# Side-chain replacements in a nanobody against a Mycoplasma protein

The target is an integrase SAM-like N-terminal domain-containing protein from an unclassified Mycoplasma.

Target sequence: MLYSKYLDYWMREYFEINYKYSTAKRYKESFGNIKRELGNYKLSAITSFCLNQALLRLYQTSTTKEALRNYQKVIKSSLRDATYYFGFIKYNPAADLQIPRALLFELKKTM

Starting nanobody sequence: QVQLQESGGGLVQAGGSLRLSCAASGTILSNYHSGWYRQAPGKERELVASISRRGYTYYADSVKGRFTISRDNAKNTVYLQMNSLKPEDTAVYYCAVVSRPLGPSVEYKRYWGQGTQVTVSS

In silico complex, binder last:
Amino acid sequence: MLYSKYLDYWMREYFEINYKYSTAKRYKESFGNIKRELGNYKLSAITSFCLNQALLRLYQTSTTKEALRNYQKVIKSSLRDATYYFGFIKYNPAADLQIPRALLFELKKTM
Amino acid sequence: QVQLQESGGGLVQAGGSLRLSCAASGTILSNYHSGWYRQAPGKERELVASISRRGYTYYADSVKGRFTISRDNAKNTVYLQMNSLKPEDTAVYYCAVVSRPLGPSVEYKRYWGQGTQVTVSS
């Protein structure tokens, strides 16, 4: 299963579990950029290295700490659920995924 | 207390069919994400098929087109219809259900049945 296809499936399941439409909408707004960077990977092929490289590329296009944090939240939550809720993968490649603190200092908050 | 009871396993010739049942007690099955898993000797347990609370289905590539998962809410039961069985389908089949509570604490609650043996002879 491609990660892009999994994200669409996950949003259906996330929405069904979470009744707050504003939260689901914010997550969905991140999907375009996340799919650009990671969407063509199979779930089973995603590694911690791939995720760190994808966050770096997302940082290069981000204008706020908020945007970058949202990308990290979506990636981390979706892969945690793929592992422990859906069982599509055996190990969570995002378990230790963090935004390096140096990158957070370089970003400006968008008003 | 959530309890799951599988039935319908057995010995079948290649090309044959079986229907597995997973009856739940102590809960309402439609409140859970439900799945069938299998474990062959010397292999890890793998997801075969799942059905969401809203009825969306997923199938492993190895069974797609041959197996069908379904749920009967009135009987509180999840089924796996297995057609065109192959010797490679030989395994213990487990029913599982999982819930994911909302909020910052992501505490997955997963329950397993005891398993039912499926043996496909060539």
């Amino acid at each position: 299963m491609l990660y892009s296809k999994y994200l669409d499936y996950w949003m259906r399941e996330y929405f069904e579990i979470n009744y707050k439409y504003s939260t689901a909408k914010r997550y969905k707004e991140s999907f375009g950029n996340i799919k650009r960077e990671l969407g063509n990977y199979k779930l089973s092929a995603i590694t911690s290295f791939c995720l760190n490289q994808a966050l770096l590329r997302l940082y290069q296009t981000s204008t706020t700490k908020e945007a970058l944090r949202n990308y990290q939240k979506v990636i981390k939550s979706s892969l945690r659920d793929a592992t422990y809720y859906f069982g599509f993968i055996k190990y969570n490649p995002a378990a230790d995924l963090q935004i390096p603190r140096a990158l957070l200092f370089e970003l400006k908050k968008t008003m | 207390q959530v309890q799951l009871q599988e039935s319908g396993g057995g010995l079948v010739q290649a090309g044959g069919s079986l229907r597995l049942s997973c009856a739940a007690s102590g809960t309402i099955l439609s409140n859970y994400h439900s799945g069938w898993y299998r474990q062959a000797p010397g292999k890890e347990r793998e997801l075969v098929a799942s059905i969401s609370r809203r009825g969306y289905t997923y199938y492993a590539d190895s069974v797609k087109g041959r197996f069908t998962i379904s749920r009967d809410n009135a009987k509180n039961t999840v089924y796996l219809q297995m057609n065109s069985l192959k010797p490679e389908d030989t395994a213990v089949y487990y029913c599982a259900v999982v819930s994911r509570p909302l909020g910052p604490s992501v505490e997955y609650k997963r329950y397993w049945g005891q398993g039912t043996q499926v043996t496909v002879s060539s």

All structures and effects on binding described here are computed predictions, not measurements.

## Trial 1: L102V/V106Q

Problem: What does L102V/V106Q, in the binder's CDR3 loop, do to the starting design?

Solution: The predicted effect is neutral, so the starting design remains the incumbent. Leu102 rests against the target's Ile17 and Asn18, whereas the shorter valine finds no steady partner. Val106 lies against target Arg80, which glutamine only grazes. These CDR3 contacts appear to contribute little.

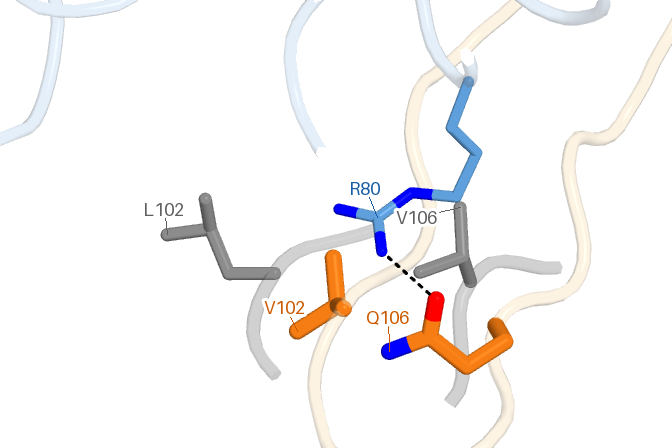
L102V/V106Q near target Arg80, with the old binder laid onto the new pose, old side chains in gray, new ones in orange and target residues in blue. The close-ups each come from a single predicted structure, whose polar contacts are dashed; the description keeps to bonds found in a majority of the models.

## Trial 2: Y56V/Y108N

Problem: How does the binder fare with Y56V in CDR2 and Y108N in CDR3?

Solution: It is predicted to bind far worse, and the pair is dropped. In the incumbent, Tyr56 leans on target Arg12, while Tyr108 sits against target Arg80, Tyr84 and Tyr85 and hydrogen-bonds to Asp81. The variant cannot be placed reliably on the target, so its contacts are unknown. Either missing ring could be responsible.

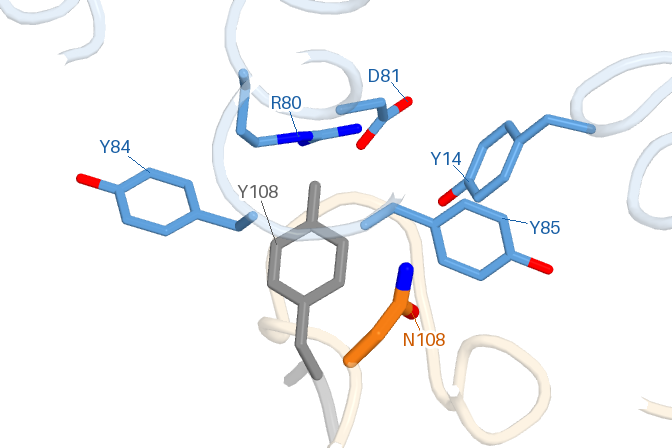
Y108N with target Tyr14, Arg80, Asp81, Tyr84 and Tyr85.

## Trial 3: Y108L

Problem: What happens with Y108L alone?

Solution: The predicted effect is strongly negative, and Tyr108 stays. Again no dependable pose emerges, this time after a single replacement. Leucine is hydrophobic but lacks both the flat ring and the hydroxyl of tyrosine, which suggests that the target patch around Tyr84 and Tyr85 needs more than a greasy side chain.

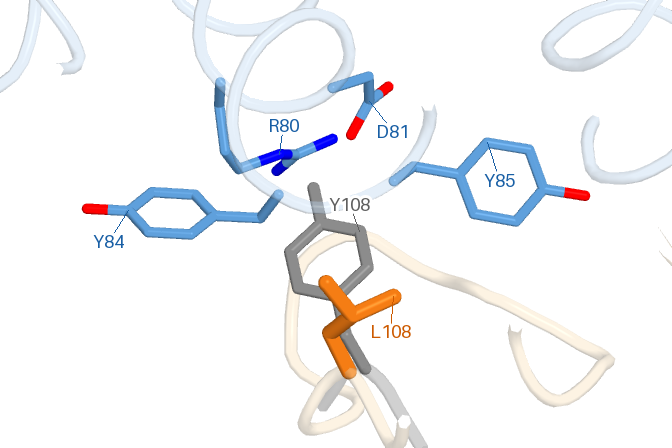
Y108L with target Arg80, Asp81, Tyr84 and Tyr85.

## Trial 4: H33Y/V106P

Problem: What comes of combining H33Y in CDR1 with V106P in CDR3?

Solution: The design is superior by the score and becomes the incumbent. Like histidine, Tyr33 hydrogen-bonds to target Tyr9 and lies against Tyr85 and Phe86. Pro106 keeps valine's contact with target Arg80. The unchanged contacts do not explain the gain. A larger ring may fit more snugly, or proline may stiffen the loop, but neither replacement is isolated here.

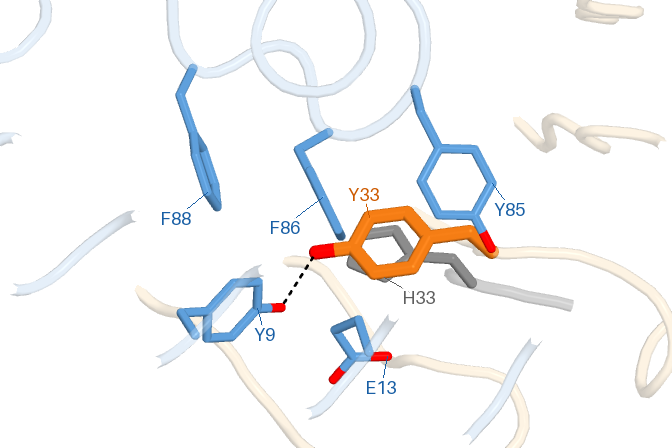
H33Y among target Tyr9, Glu13, Tyr85, Phe86 and Phe88.

## Trial 5: Y33W

Problem: How does Y33W, which enlarges the CDR1 aromatic, compare?

Solution: It is expected to hurt, so the incumbent keeps Tyr33. Tryptophan still meets target Tyr85 and Phe86 but makes no hydrogen bond to Tyr9, and new contacts elsewhere do not compensate. The site may prefer tyrosine's shape and polar tip to extra aromatic surface.

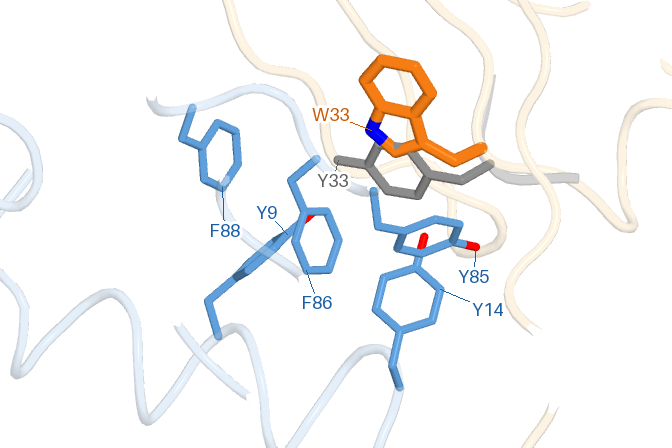
Y33W among target Tyr9, Tyr14, Tyr85, Phe86 and Phe88.

## Trial 6: R53Y/Y56S

Problem: What is the effect of R53Y/Y56S in CDR2?

Solution: The predicted effect is negative, and the pair is set aside. Arg53 has a backbone hydrogen bond to target Glu16, whereas Tyr53 only brushes Glu16 and Tyr85. Ser56 exchanges tyrosine's contact with target Arg12 for a hydrogen bond to Glu13. In CDR3, Arg100 loses its salt bridge to target Asp81. This trial alone cannot assign the cost to either replacement.

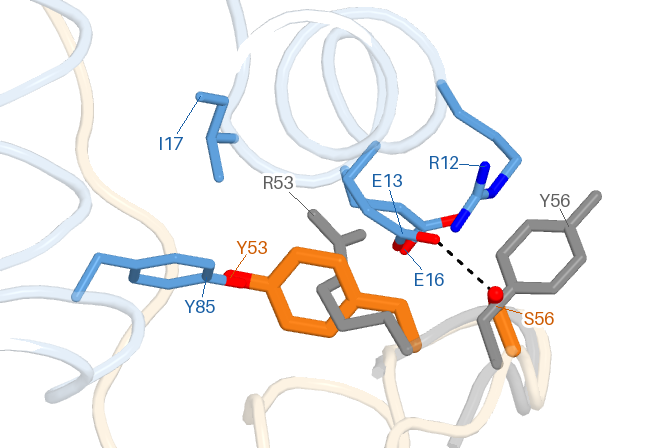
R53Y/Y56S beside target Arg12, Glu13, Glu16, Ile17 and Tyr85.

## Trial 7: S52A/Y56S

Problem: What if Y56S is paired with S52A, also in CDR2?

Solution: This design is predicted to bind better and takes over as the incumbent. Ala52 settles against target Glu13, which Ser52 hardly reaches. Where Tyr56 only leans on target Arg12, Ser56 touches Tyr9 and Glu13 and hydrogen-bonds to Arg12 and Glu13. The backbones of binder Arg53 and Ser56 also bond to Glu13, and binder Tyr33 moves its hydrogen bond from target Tyr9 to the Phe86 backbone. Smaller side chains plausibly let CDR2 lie closer to the target helix, though the credit belongs to the pair.

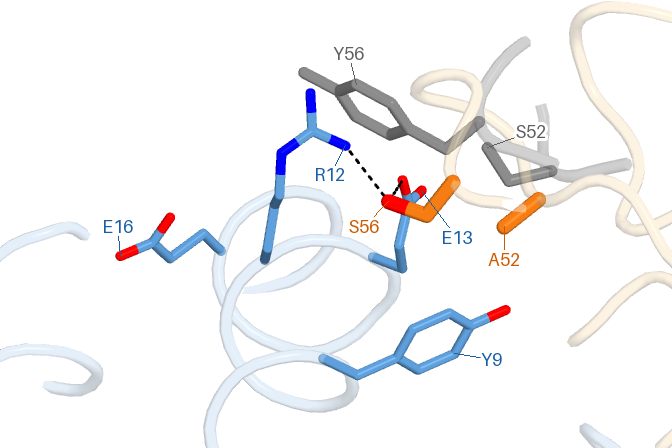
S52A/Y56S beside target Tyr9, Arg12, Glu13 and Glu16.

## Trial 8: Y58M

Problem: How does the design respond to Y58M in CDR2?

Solution: It is inferior by the score, and Tyr58 is retained. Methionine keeps tyrosine's contacts with target Met1 and Phe88 and adds one with Tyr9, so lost partners do not explain the result. A rigid ring may simply suit Phe88 better than a flexible chain does.

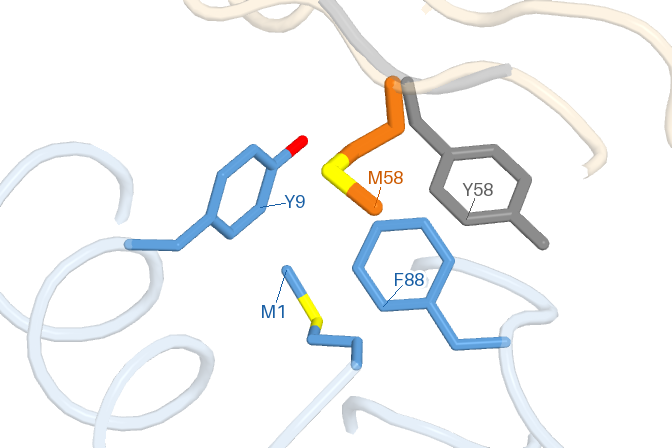
Y58M with target Met1, Tyr9 and Phe88.

## Trial 9: G55T/S56L

Problem: What follows from G55T/S56L, at neighbouring CDR2 positions?

Solution: The pair is expected to hurt and is not kept. Thr55 lacks glycine's backbone hydrogen bond to target Glu13. Leu56 still touches target Tyr9 and Glu13 but gives up serine's hydrogen bonds to Arg12 and Glu13. Binder Tyr33, Arg53 and Arg54 lose hydrogen bonds too, suggesting that nonpolar contact cannot stand in for this polar network.

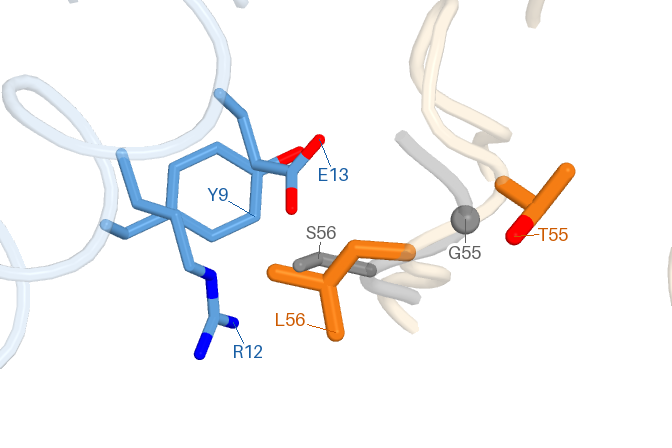
G55T/S56L beside target Tyr9, Arg12 and Glu13.

## Trial 10: R54Q/Y58W

Problem: Where does R54Q/Y58W, again in CDR2, leave the binder?

Solution: It is predicted to bind far worse, and the incumbent stands. Arg54 stretches over target Arg12, Glu13 and Ile17, hydrogen-bonds to Arg12 and Glu13, and forms a salt bridge with Glu16. Neutral Gln54 merely touches Glu16. Trp58 keeps tyrosine's target partners, Met1 and Phe88. Losing the arginine is the likelier cause, although the bulkier tryptophan may contribute.

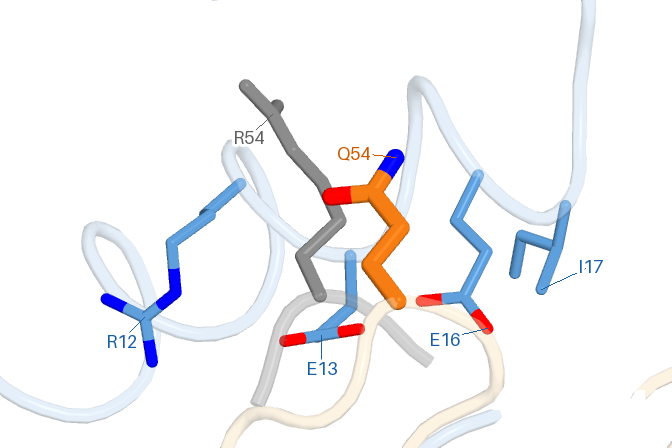
R54Q with target Arg12, Glu13, Glu16 and Ile17.

## Trial 11: Y108F

Problem: What does Y108F, which removes a hydroxyl in CDR3, do?

Solution: The design is about level by the score, so Tyr108 remains. Phenylalanine gives up the hydrogen bonds to target Arg80 and Asp81 but stays against Tyr84 and Tyr85. Set beside the large loss with leucine, this implies that the aromatic ring matters much more than the hydroxyl.

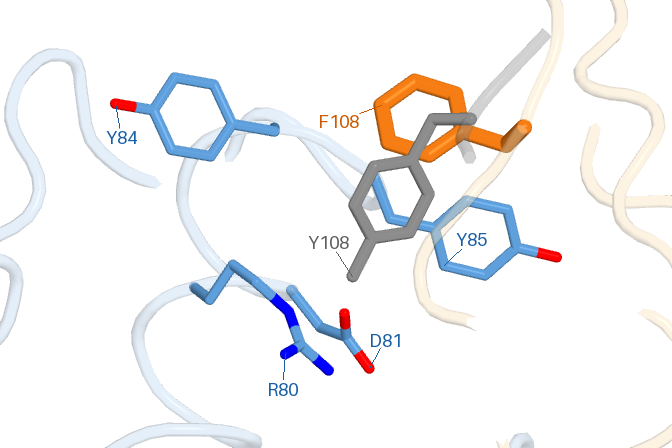
Y108F with target Arg80, Asp81, Tyr84 and Tyr85.

## Trial 12: R53I

Problem: How does R53I, a hydrophobic replacement in CDR2, perform?

Solution: The predicted effect is positive, making this the new incumbent. Like arginine, Ile53 bonds through its backbone to target Glu13 and rests on Ile17. Elsewhere, binder Arg100 loses its salt bridge to target Asp81, and binder Leu102 leaves target Asn18. No new contact explains the gain, but a compact nonpolar side chain may be a better neighbour for Ile17.

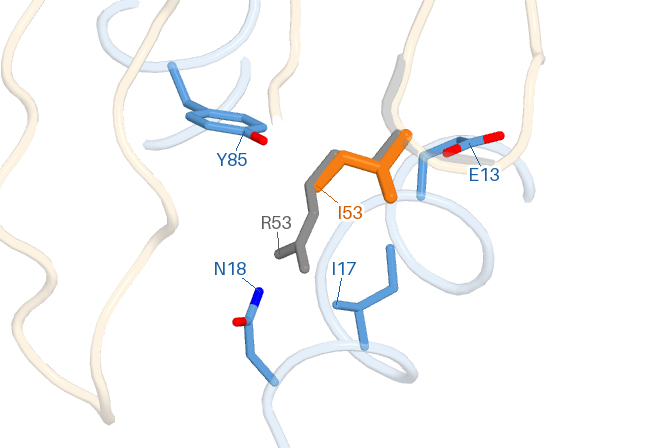
R53I near target Glu13, Ile17, Asn18 and Tyr85.

## Trial 13: G55T

Problem: What does G55T do on its own?

Solution: It is expected neither to help nor to hurt, and Gly55 stays. Threonine preserves the backbone hydrogen bond to target Glu13, an interaction that needs no side chain. This points to S56L as the costly part of trial 9, although the incumbent has since changed at position 53.

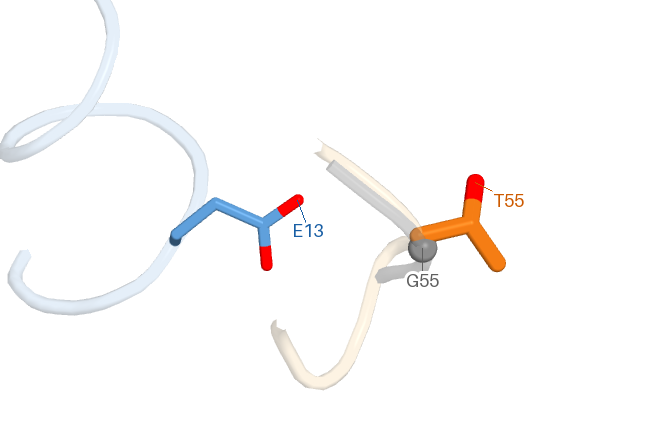
G55T beside target Glu13.

## Trial 14: Y33M/P106W

Problem: What results from Y33M in CDR1 together with P106W in CDR3?

Solution: The variant is inferior by the score and is discarded. Met33 still touches target Tyr85 and Phe86 but lacks tyrosine's hydrogen bond to the Phe86 backbone. Trp106 meets target Arg80, as proline does. The cost could come from the lost ring and hydroxyl, from a looser CDR3, or from both.

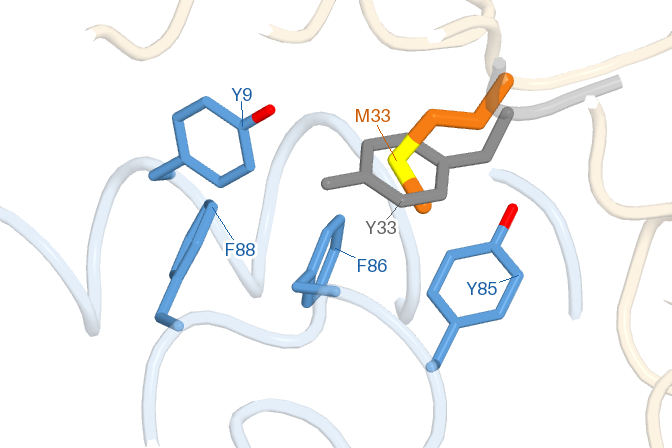
Y33M among target Tyr9, Tyr85, Phe86 and Phe88.

## Trial 15: Y33A/Y108L

Problem: How does Y33A/Y108L, spanning CDR1 and CDR3, compare with the incumbent?

Solution: It is expected to hurt greatly, and both tyrosines stay. Ala33 remains against target Tyr85 and Phe86 and gains a backbone hydrogen bond to Tyr85, but loses the bond to Phe86. Leu108 keeps target Tyr85 while losing Tyr84 and the hydrogen bond to Asp81. Since Y108L alone is very costly in trial 3, alanine's share is uncertain.

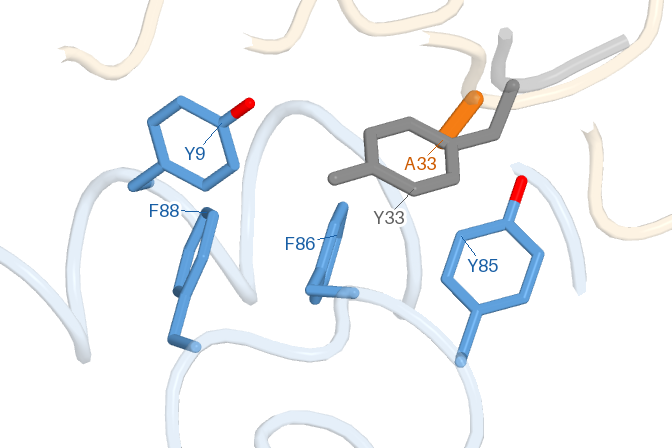
Y33A among target Tyr9, Tyr85, Phe86 and Phe88.

## Trial 16: Y33H/S56Y

Problem: What happens when Y33H/S56Y restores two starting residues?

Solution: The predicted effect is strongly negative, leaving the incumbent in place. His33 touches target Tyr85 and Phe86 without bonding to the Phe86 backbone. Tyr56 touches target Tyr9 and Glu13 without serine's hydrogen bonds to Arg12 and Glu13, and binder Gly55 loses its bond to Glu13 as well. Packing largely survives, so the missing hydrogen bonds are a plausible cause.

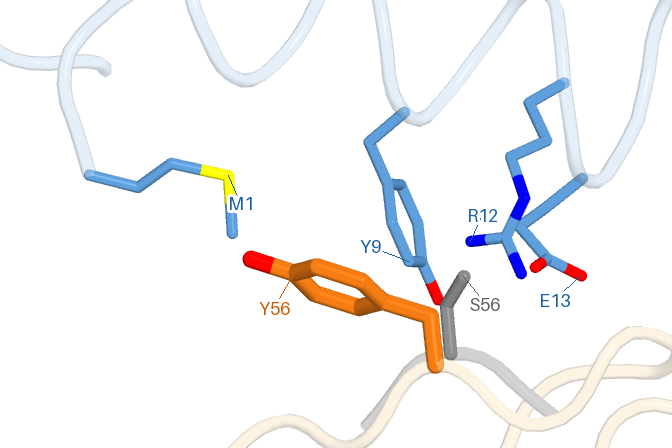
S56Y with target Met1, Tyr9, Arg12 and Glu13.

## The design with H33Y/S52A/R53I/Y56S/V106P

The best design overall is the incumbent from trial 12, which is predicted to bind far better than the start and has a confidently modelled interface.

Final sequence: QVQLQESGGGLVQAGGSLRLSCAASGTILSNYYSGWYRQAPGKERELVASIAIRGSTYYADSVKGRFTISRDNAKNTVYLQMNSLKPEDTAVYYCAVVSRPLGPSPEYKRYWGQGTQVTVSS

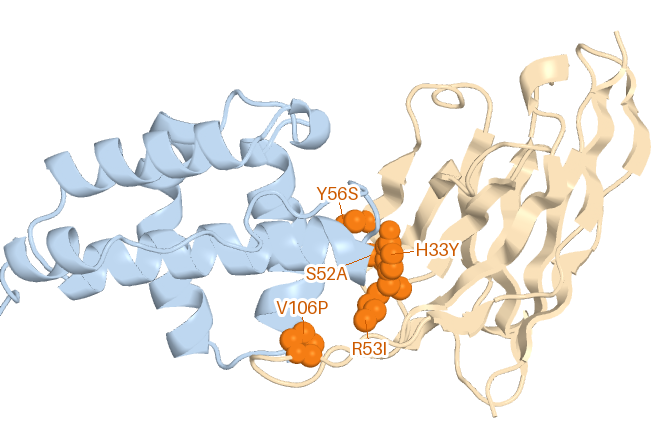
The whole final complex, with the target in pale blue, the binder in pale orange and side chains that differ from the start as orange spheres.

## What does this target want from a binder?

Along the target helix bearing Arg12, Glu13, Glu16 and Ile17, the predictions favor a CDR2 rich in hydrogen bonds, many from its backbone. That means small residues at binder positions 52 and 56, with Ser56 supplying a polar group, and a compact hydrophobic Ile53 beside target Ile17. Arg54 probably matters for its reach and its pairing with target Glu16.

Around target Tyr84, Tyr85, Phe86 and Phe88, they favor aromatic rings: tyrosine at binder positions 33 and 58, and tyrosine or phenylalanine at 108. Binder positions 55 and 102 appear more tolerant, and Pro106 is carried along without a separate test.

The predictions disfavor a nonaromatic residue at 108, tryptophan at 33 and methionine at 58. On the evidence of paired replacements, they also argue against bulky side chains at 56 and against removing the charge at 54.